The target is a winged helix-turn-helix domain-containing protein from the Rhizobium/Agrobacterium group.

Target sequence: MTTKIERIRQHFLSGRSLTQLEAIGLYGAFRLAARVHELKASGMKIDTKMKEDPNGSPYAEYSLRSARVR

Starting nanobody sequence: EVQLVESGGGLVQPGGSLRLSCAASGFTISSYVPSWVRQAPGKGLEWIGTIFTSGSIYYNPSLKSLVTISRDNSKNTLYLQMNSLRAEDTATYYCAAFEESDDDPYSPYRSYWGQGTTVTVSS

Backbone model:
């Protein structure tokens, strides 16, 4: 079956952004930042946008640099 | 042995409401991290929301005003309440359950998924 990192790779290649909560909910991937680090090391151009939740806590939203490509 | 079964899908008019059920067997739903996920025709998977083992519930921000997830541990069942449905909510709706474990990126990924229940919001 497809690995967690490969599912996350395909998610980015489809042109969609991804957060830690989405990675857990879609793929059971509890450590998204680690997977993003590994994908960057493999050559993917992944940007990080820092956001705040309604309580003011920061979280990351990841996407491919070419965010307009679907 | 392990099974998730969604039910409650069907045809609904725009503006309508629908409640989906996900009955778990072969494992205890409260010991896992269950999610509702949907897939519109020709589109990728879209996360709806997740219940963690703590009982905390998190939603996709774009859907949060339209959906409510609940769990009835005595019935080992997960629910998704959807309101103010629109044509773009037409999709197959799945429940999934993930083991909360150490994340190994290169091992085969283990999860349990239901067969899906189809929701059609007709114009």
């Amino acid at each position: 079956m497809t690995t967690k990192i490969e599912r996350i790779r395909q998610h980015f290649l489809s042109g969609r952004s991804l957060t830690q909560l989405e990675a857990i909910g879609l793929y059971g991937a509890f450590r998204l930042a680690a997977r993003v680090h590994e994908l960057k090391a493999s050559g993917m151009k992944i940007d990080t946008k820092m956001k705040e939740d309604p309580n003011g806590s920061p979280y990351a939203e990841y996407s491919l640099r070419s965010a307009r490509v679907r | 042995e392990v099974q998730l079964v969604e039910s409650g899908g069907g045809l609904v008019q725009p503006g309508g409401s629908l409640r989906l059920s996900c009955a778990a067997s072969g494992f205890t739903i409260s010991s896992y991290v269950p999610s509702w996920v949907r897939q519109a025709p020709g589109k990728g998977l879209e996360w709806i929301g997740t219940i963690f083992t703590s009982g905390s519930i998190y939603y996709n921000p774009s859907l949060k005003s339209l959906v409510t997830i609940s769990r009835d541990n005595s019935k080992n069942t997960l629910y998704l309440q959807m309101n103010s449905l629109r044509a773009e909510d037409t999709a197959t709706y799945y429940c999934a359950a993930f083991e909360e474990s150490d994340d190994d990126p290169y091992s085969p990924y283990r999860s349990y998924w239901g067969q899906g229940t189809t929701v059609t919001v007709s114009s």

All structures and outcomes here are computed predictions, and none has been tested experimentally.

The first variant makes F98Y and S101Y in the binder's CDR3, numbering sequentially along each chain. F98 lies against target G25, Y27 and G28, while S101 grazes target F30. The binder bearing both edits is predicted to stick about as well as the starting design, which remains the baseline. Y98 adds hydrogen bonds to the target backbone at G25 and L26 and reaches F30, Y101 finds no lasting partner, and binder D102 gains a backbone hydrogen bond to target K4. The new bonds may only repay the cost of taking polar groups out of water.

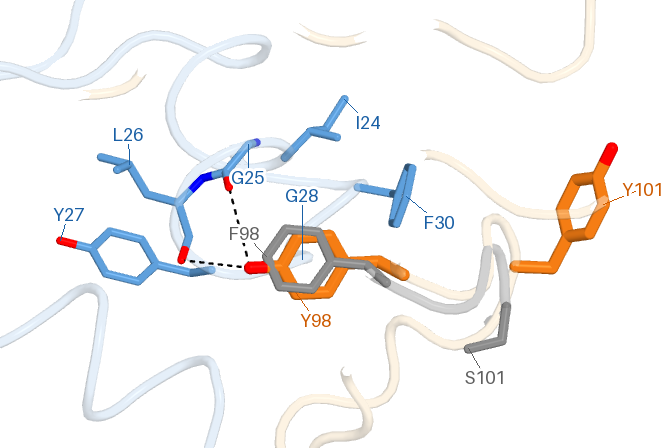
F98Y and S101Y near target G25, L26 and F30, with old side chains gray, new ones orange and target residues blue. In every panel, a dashed line is a polar contact in that particular model; a bond that most other predictions lack is treated as absent in the text.

Next come D102K and D103P in CDR3. D102 brushes target R31, and D103 forms salt bridges with target K4 and R35. Per the model, the pair probably lowers affinity sharply. No reliable bound arrangement emerges, but removing two acids and adding a lysine plausibly suits this basic patch poorly.

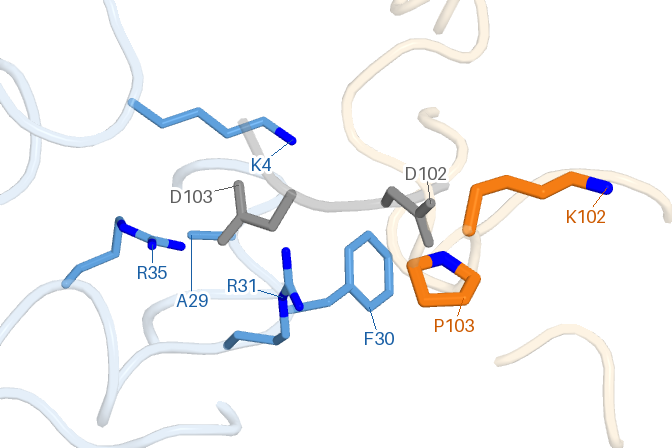
D102K and D103P overlaid on the baseline pose, near target K4, R31 and R35.

F98V shrinks the ring that covers target G25, Y27 and G28, and P105N replaces a CDR3 proline resting on target I5, R35 and E38. For binding, the combination is predicted to be harmful. The model cannot place this binder with confidence, and lost packing at either site could be responsible.

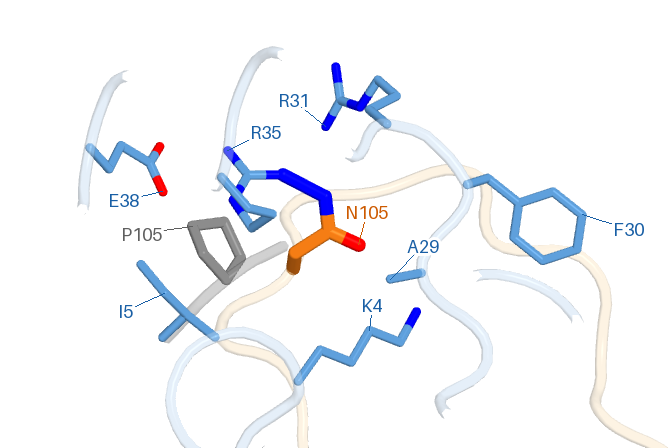
P105N among target K4, I5, R35 and E38.

Y58I changes a CDR2 tyrosine lying on target L21, while P105Y puts a large ring where proline meets target I5, R35 and E38. This variant is expected to associate less readily than the baseline. Its placement is uncertain, so I can only suggest that it loses either the proline's backbone constraint or useful coverage of L21.

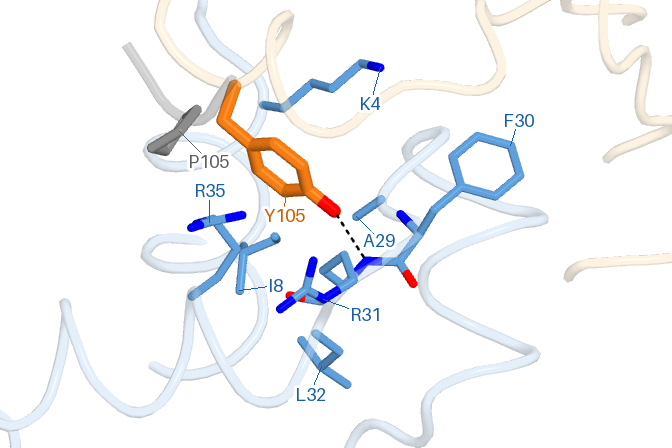
P105Y near target K4, I8, R31 and R35.

Y58K alters the same contact with target L21, together with Y109L in CDR3, where the tyrosine touches target T3, K4, R7 and Y27. The computed verdict is a greatly impaired binder. There is no trustworthy pose to inspect. Lysine may be a poor partner for leucine, but two aromatic contacts change at once.

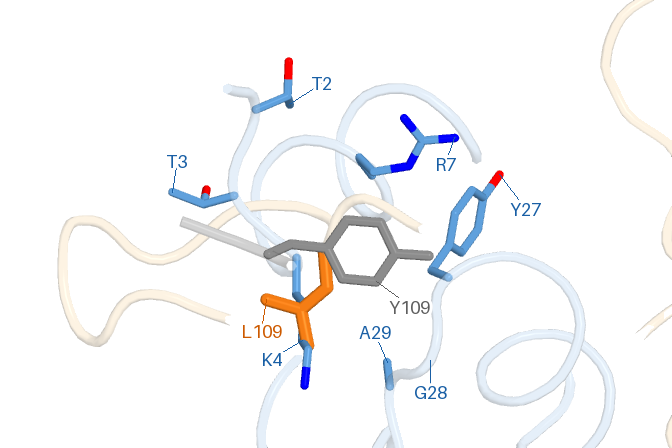
Y109L superposed on the baseline pose, beside target T3, K4, R7 and Y27.

T50N edits a CDR2 residue that skims target G25, and P105S replaces the proline against target I5, R35 and E38. The binder bearing them is predicted to stick less well than the baseline. Its binding geometry is unresolved, although another setback involving P105 suggests that the proline helps shape the loop.

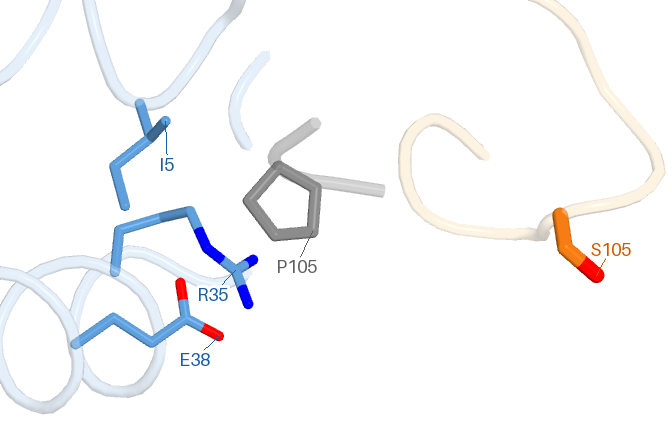
P105S overlaid on the baseline pose, with target I5, R35 and E38.

F98S, S101Y and Y106D come together in CDR3. F98 covers target G25, Y27 and G28, S101 just reaches target F30, and Y106 leans on target I5. According to the model, these edits probably lower affinity. No convincing complex results. Since S101Y appeared in a neutral variant, swapping two aromatic rings for small polar groups is the likelier cause.

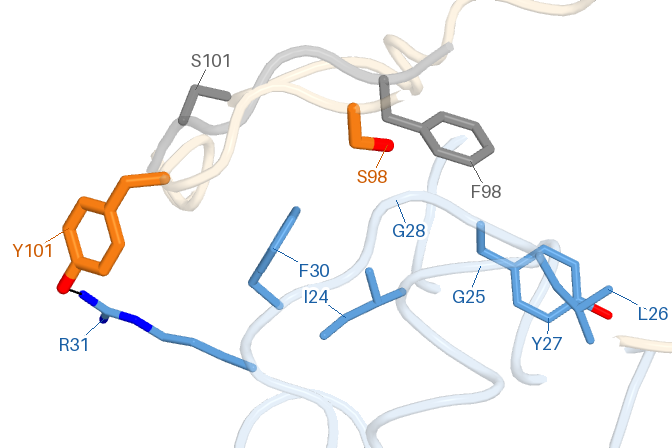
F98S and S101Y beside target G25, Y27, G28 and F30.

S35I in CDR1 is paired with S107Y in CDR3. S35 sits against target G25 and hydrogen bonds to its backbone, whereas S107 only grazes target T3 and K4. For binding, the pair is predicted to be very harmful. The pose is unreliable, but isoleucine cannot make the serine's side-chain hydrogen bond and may crowd this close approach.

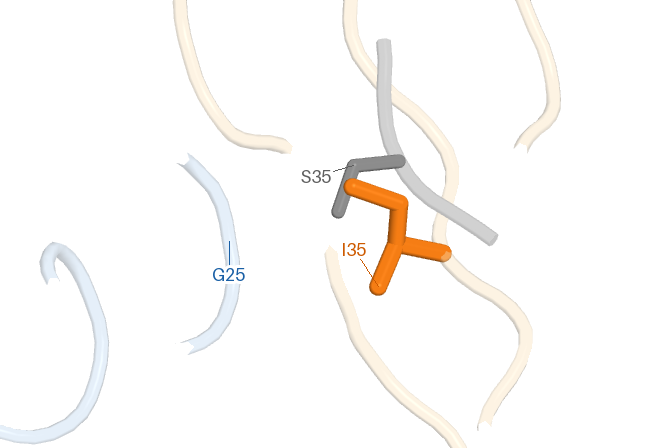
S35I next to target G25.

S107Y is then combined with Y109P, changing the serine at the edge of target T3 and K4 and the tyrosine against T3, K4, R7 and Y27. The variant is expected to associate about as readily as the baseline, which stays unchanged. Y107 makes no persistent contact, and P109 settles against target K4 and G28. Binder F98 loses its packing with G25, and binder P105 with I5 and R35. Tyrosine thus seems dispensable at 109, and its tolerance at 107 points toward S35I as the previous variant's problem.

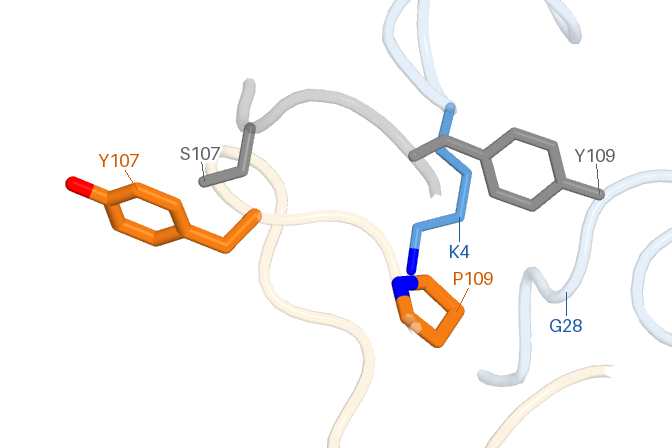
S107Y and Y109P near target K4 and G28, with the old binder laid onto the new pose.

P105L and Y109L put leucines where proline meets target I5, R35 and E38 and tyrosine meets target T3, K4, R7 and Y27. The modelled verdict is a much weaker binder. Without a dependable pose I cannot separate the edits, though the result again fits a preference for proline at 105.

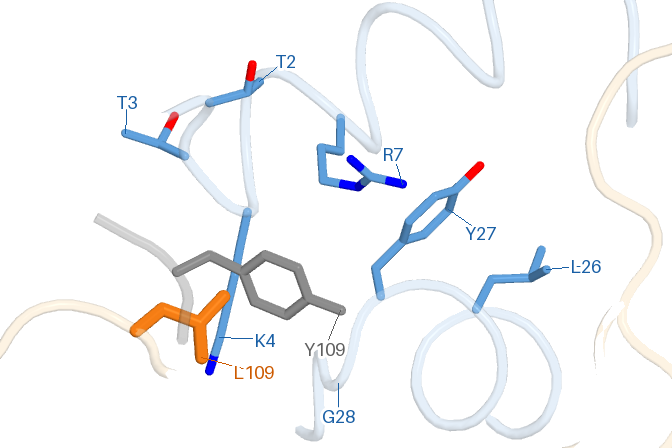
Y109L placed on the baseline pose, near target T3, K4, R7 and Y27.

S107D and R110S make CDR3 more negative. S107 lightly touches target T3 and K4, and R110 has no stable partner. The binder bearing both is predicted to stick better, and becomes the baseline. D107 only brushes target K4, but S110 hydrogen bonds to it, and binder P105 gains a backbone-to-backbone bond with it. Packing of P105 with target E38 and of binder Y109 with K4 is lost. Better charge matching around the lysine is a reasonable explanation, though neither edit is isolated.

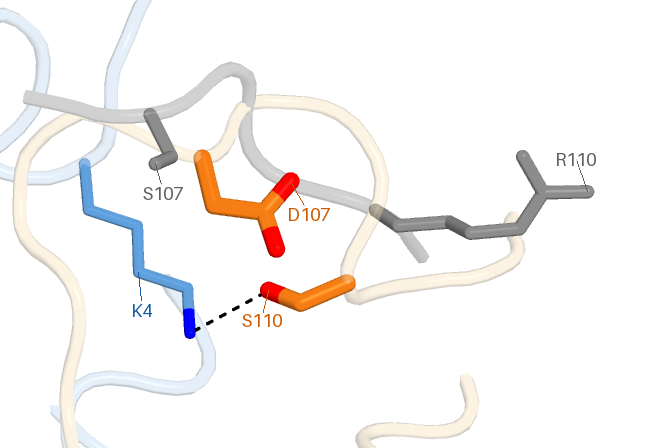
S107D and R110S beside target K4.

On this baseline, D107G and P108G replace the aspartate near target K4 and a CDR3 proline resting on target M1. Per the model, they probably reduce affinity greatly. The binder finds no well-defined placement. Adjacent glycines may make the loop more costly to order, and a negative charge disappears too.

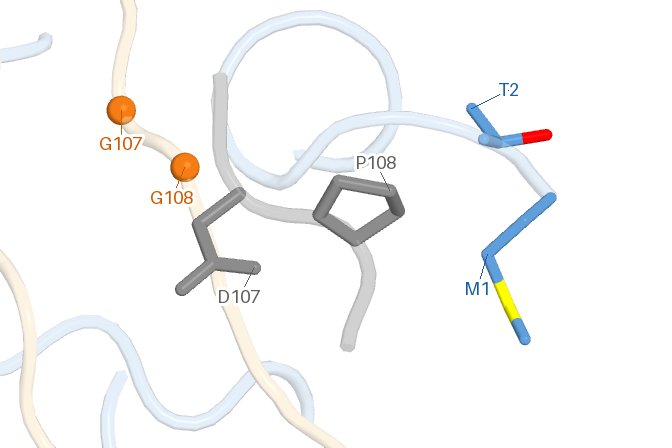
D107G and P108G overlaid on the baseline pose, near target M1 and T2.

V33R changes a CDR1 valine against target F30. Its companion, P105H, replaces the proline that now touches target R35 and makes main-chain hydrogen bonds with K4 and I5. For binding, the pair is computed to be strongly harmful. R33 still meets F30, H105 contacts R35 and hydrogen bonds to target E38, and binder D107 closes on K4. However, the main-chain bonds at 105 vanish, binder F98 leaves F30, and binder Y106 leaves I5. The new contacts apparently cannot compensate for a less well seated loop.

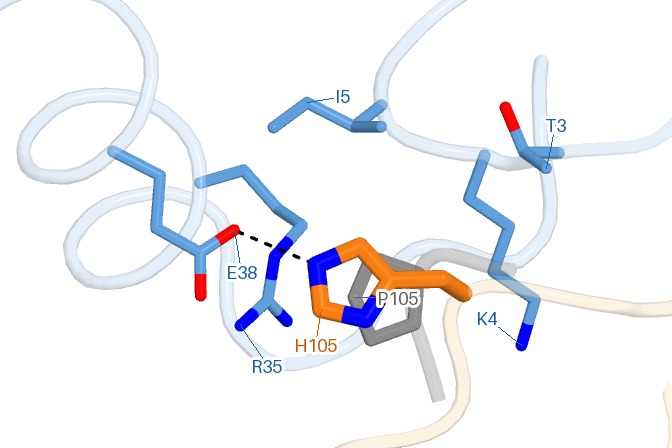
P105H among target K4, I5, R35 and E38.

E100D, Y109R and S110Y all fall in CDR3. E100 lies along target F30, Y109 now rests on target M1, and S110 hydrogen bonds to target K4. This variant is expected to associate less readily than the baseline. D100 scarcely reaches F30, neither R109 nor Y110 holds a contact, and binder P105 loses its backbone bond to K4, although binder F52 picks up F30. The shorter reach at 100 and the loosened hold on K4 could both contribute.

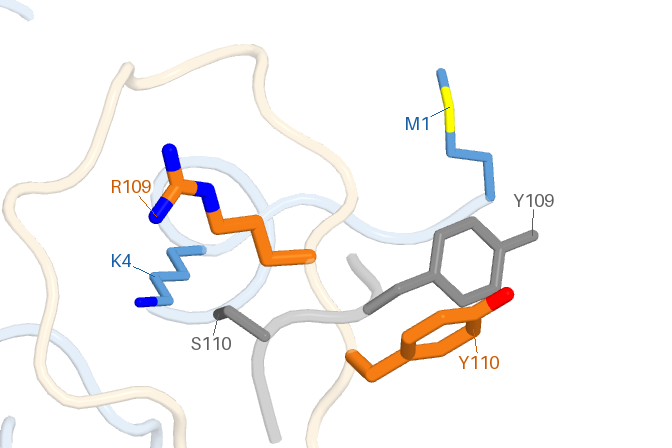
Y109R and S110Y with target M1 and K4.

E99D and S111G shorten two CDR3 side chains. E99 only skims target F30, and S111 makes no consistent contact. The predicted verdict is an improved binder, and both edits join the baseline. D99 still just grazes F30 and G111 has no steady partner, so the contacts do not explain the gain. An effect on loop conformation is possible.

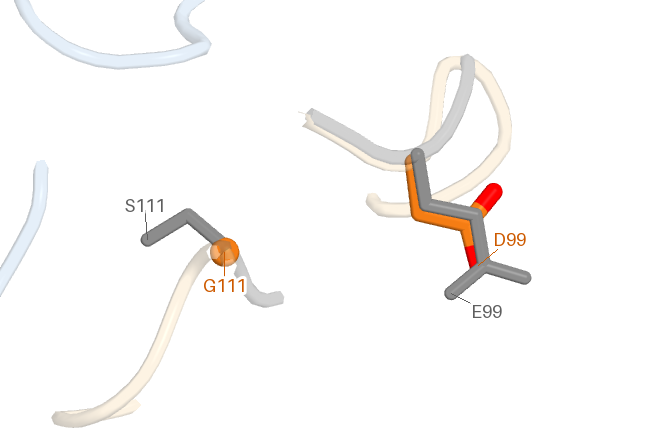
E99D and S111G, with no target residue close enough to draw.

E100Q, S101Y and Y109R are made together in CDR3. In the current baseline, E100 lies against target F30, while S101 and Y109 have no lasting target contacts. The binder bearing all three is predicted to stick better, and they are carried forward. Q100 keeps the F30 contact, and Y101 and R109 remain unengaged. Glutamine preserves the reach that aspartate lacked, but the contacts reveal neither why the variant improves nor which edit matters.

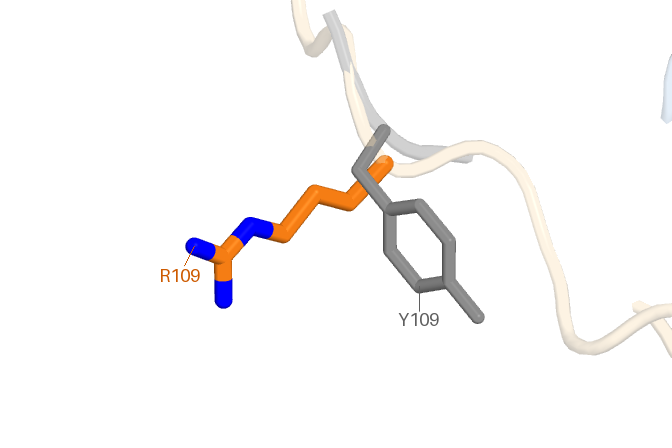
Y109R, with no target residue near enough to show.

The best design carries E99D, E100Q, S101Y, S107D, Y109R, R110S and S111G. It is predicted to bind far better than the starting nanobody, with moderate confidence in the modelled interface.

Final sequence: EVQLVESGGGLVQPGGSLRLSCAASGFTISSYVPSWVRQAPGKGLEWIGTIFTSGSIYYNPSLKSLVTISRDNSKNTLYLQMNSLRAEDTATYYCAAFDQYDDDPYDPRSGYWGQGTTVTVSS

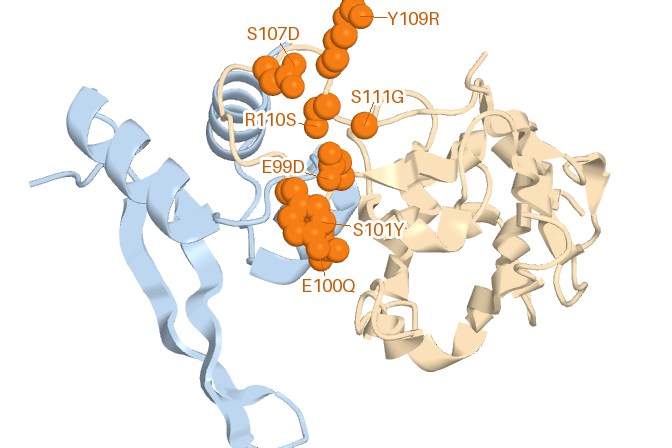
The final complex, with the target pale blue, the binder pale orange and side chains that differ from the start as orange spheres.

The predictions favor a binder that covers target L21 through F30 with aromatic and nonpolar side chains, here V33, V37, W47, F52, Y58 and F98. Within that surface, they favor a small hydrogen-bonding residue at binder 35 facing target G25, and enough length at 100 to reach target F30. The binder's L45 adds a backbone hydrogen bond to target R16.

Toward the target's basic patch, the predictions favor an acidic CDR3 that keeps its prolines. In the final model, binder D102 and D103 form salt bridges with target K4 and R35, respectively. Binder P105 bonds to the backbone of K4 and I5, Y106 covers I5, and the small polar S110 now bonds to the backbone of target Y27. Binder positions 101 and 109 look more accommodating. Because every variant combines edits, these assignments are inferences, but the predictions argue against replacing P105, removing the acids at 102 and 103, adding bulk at 35 or 110, shrinking the aromatics at 58, 98 and 106, or putting glycines at both 107 and 108.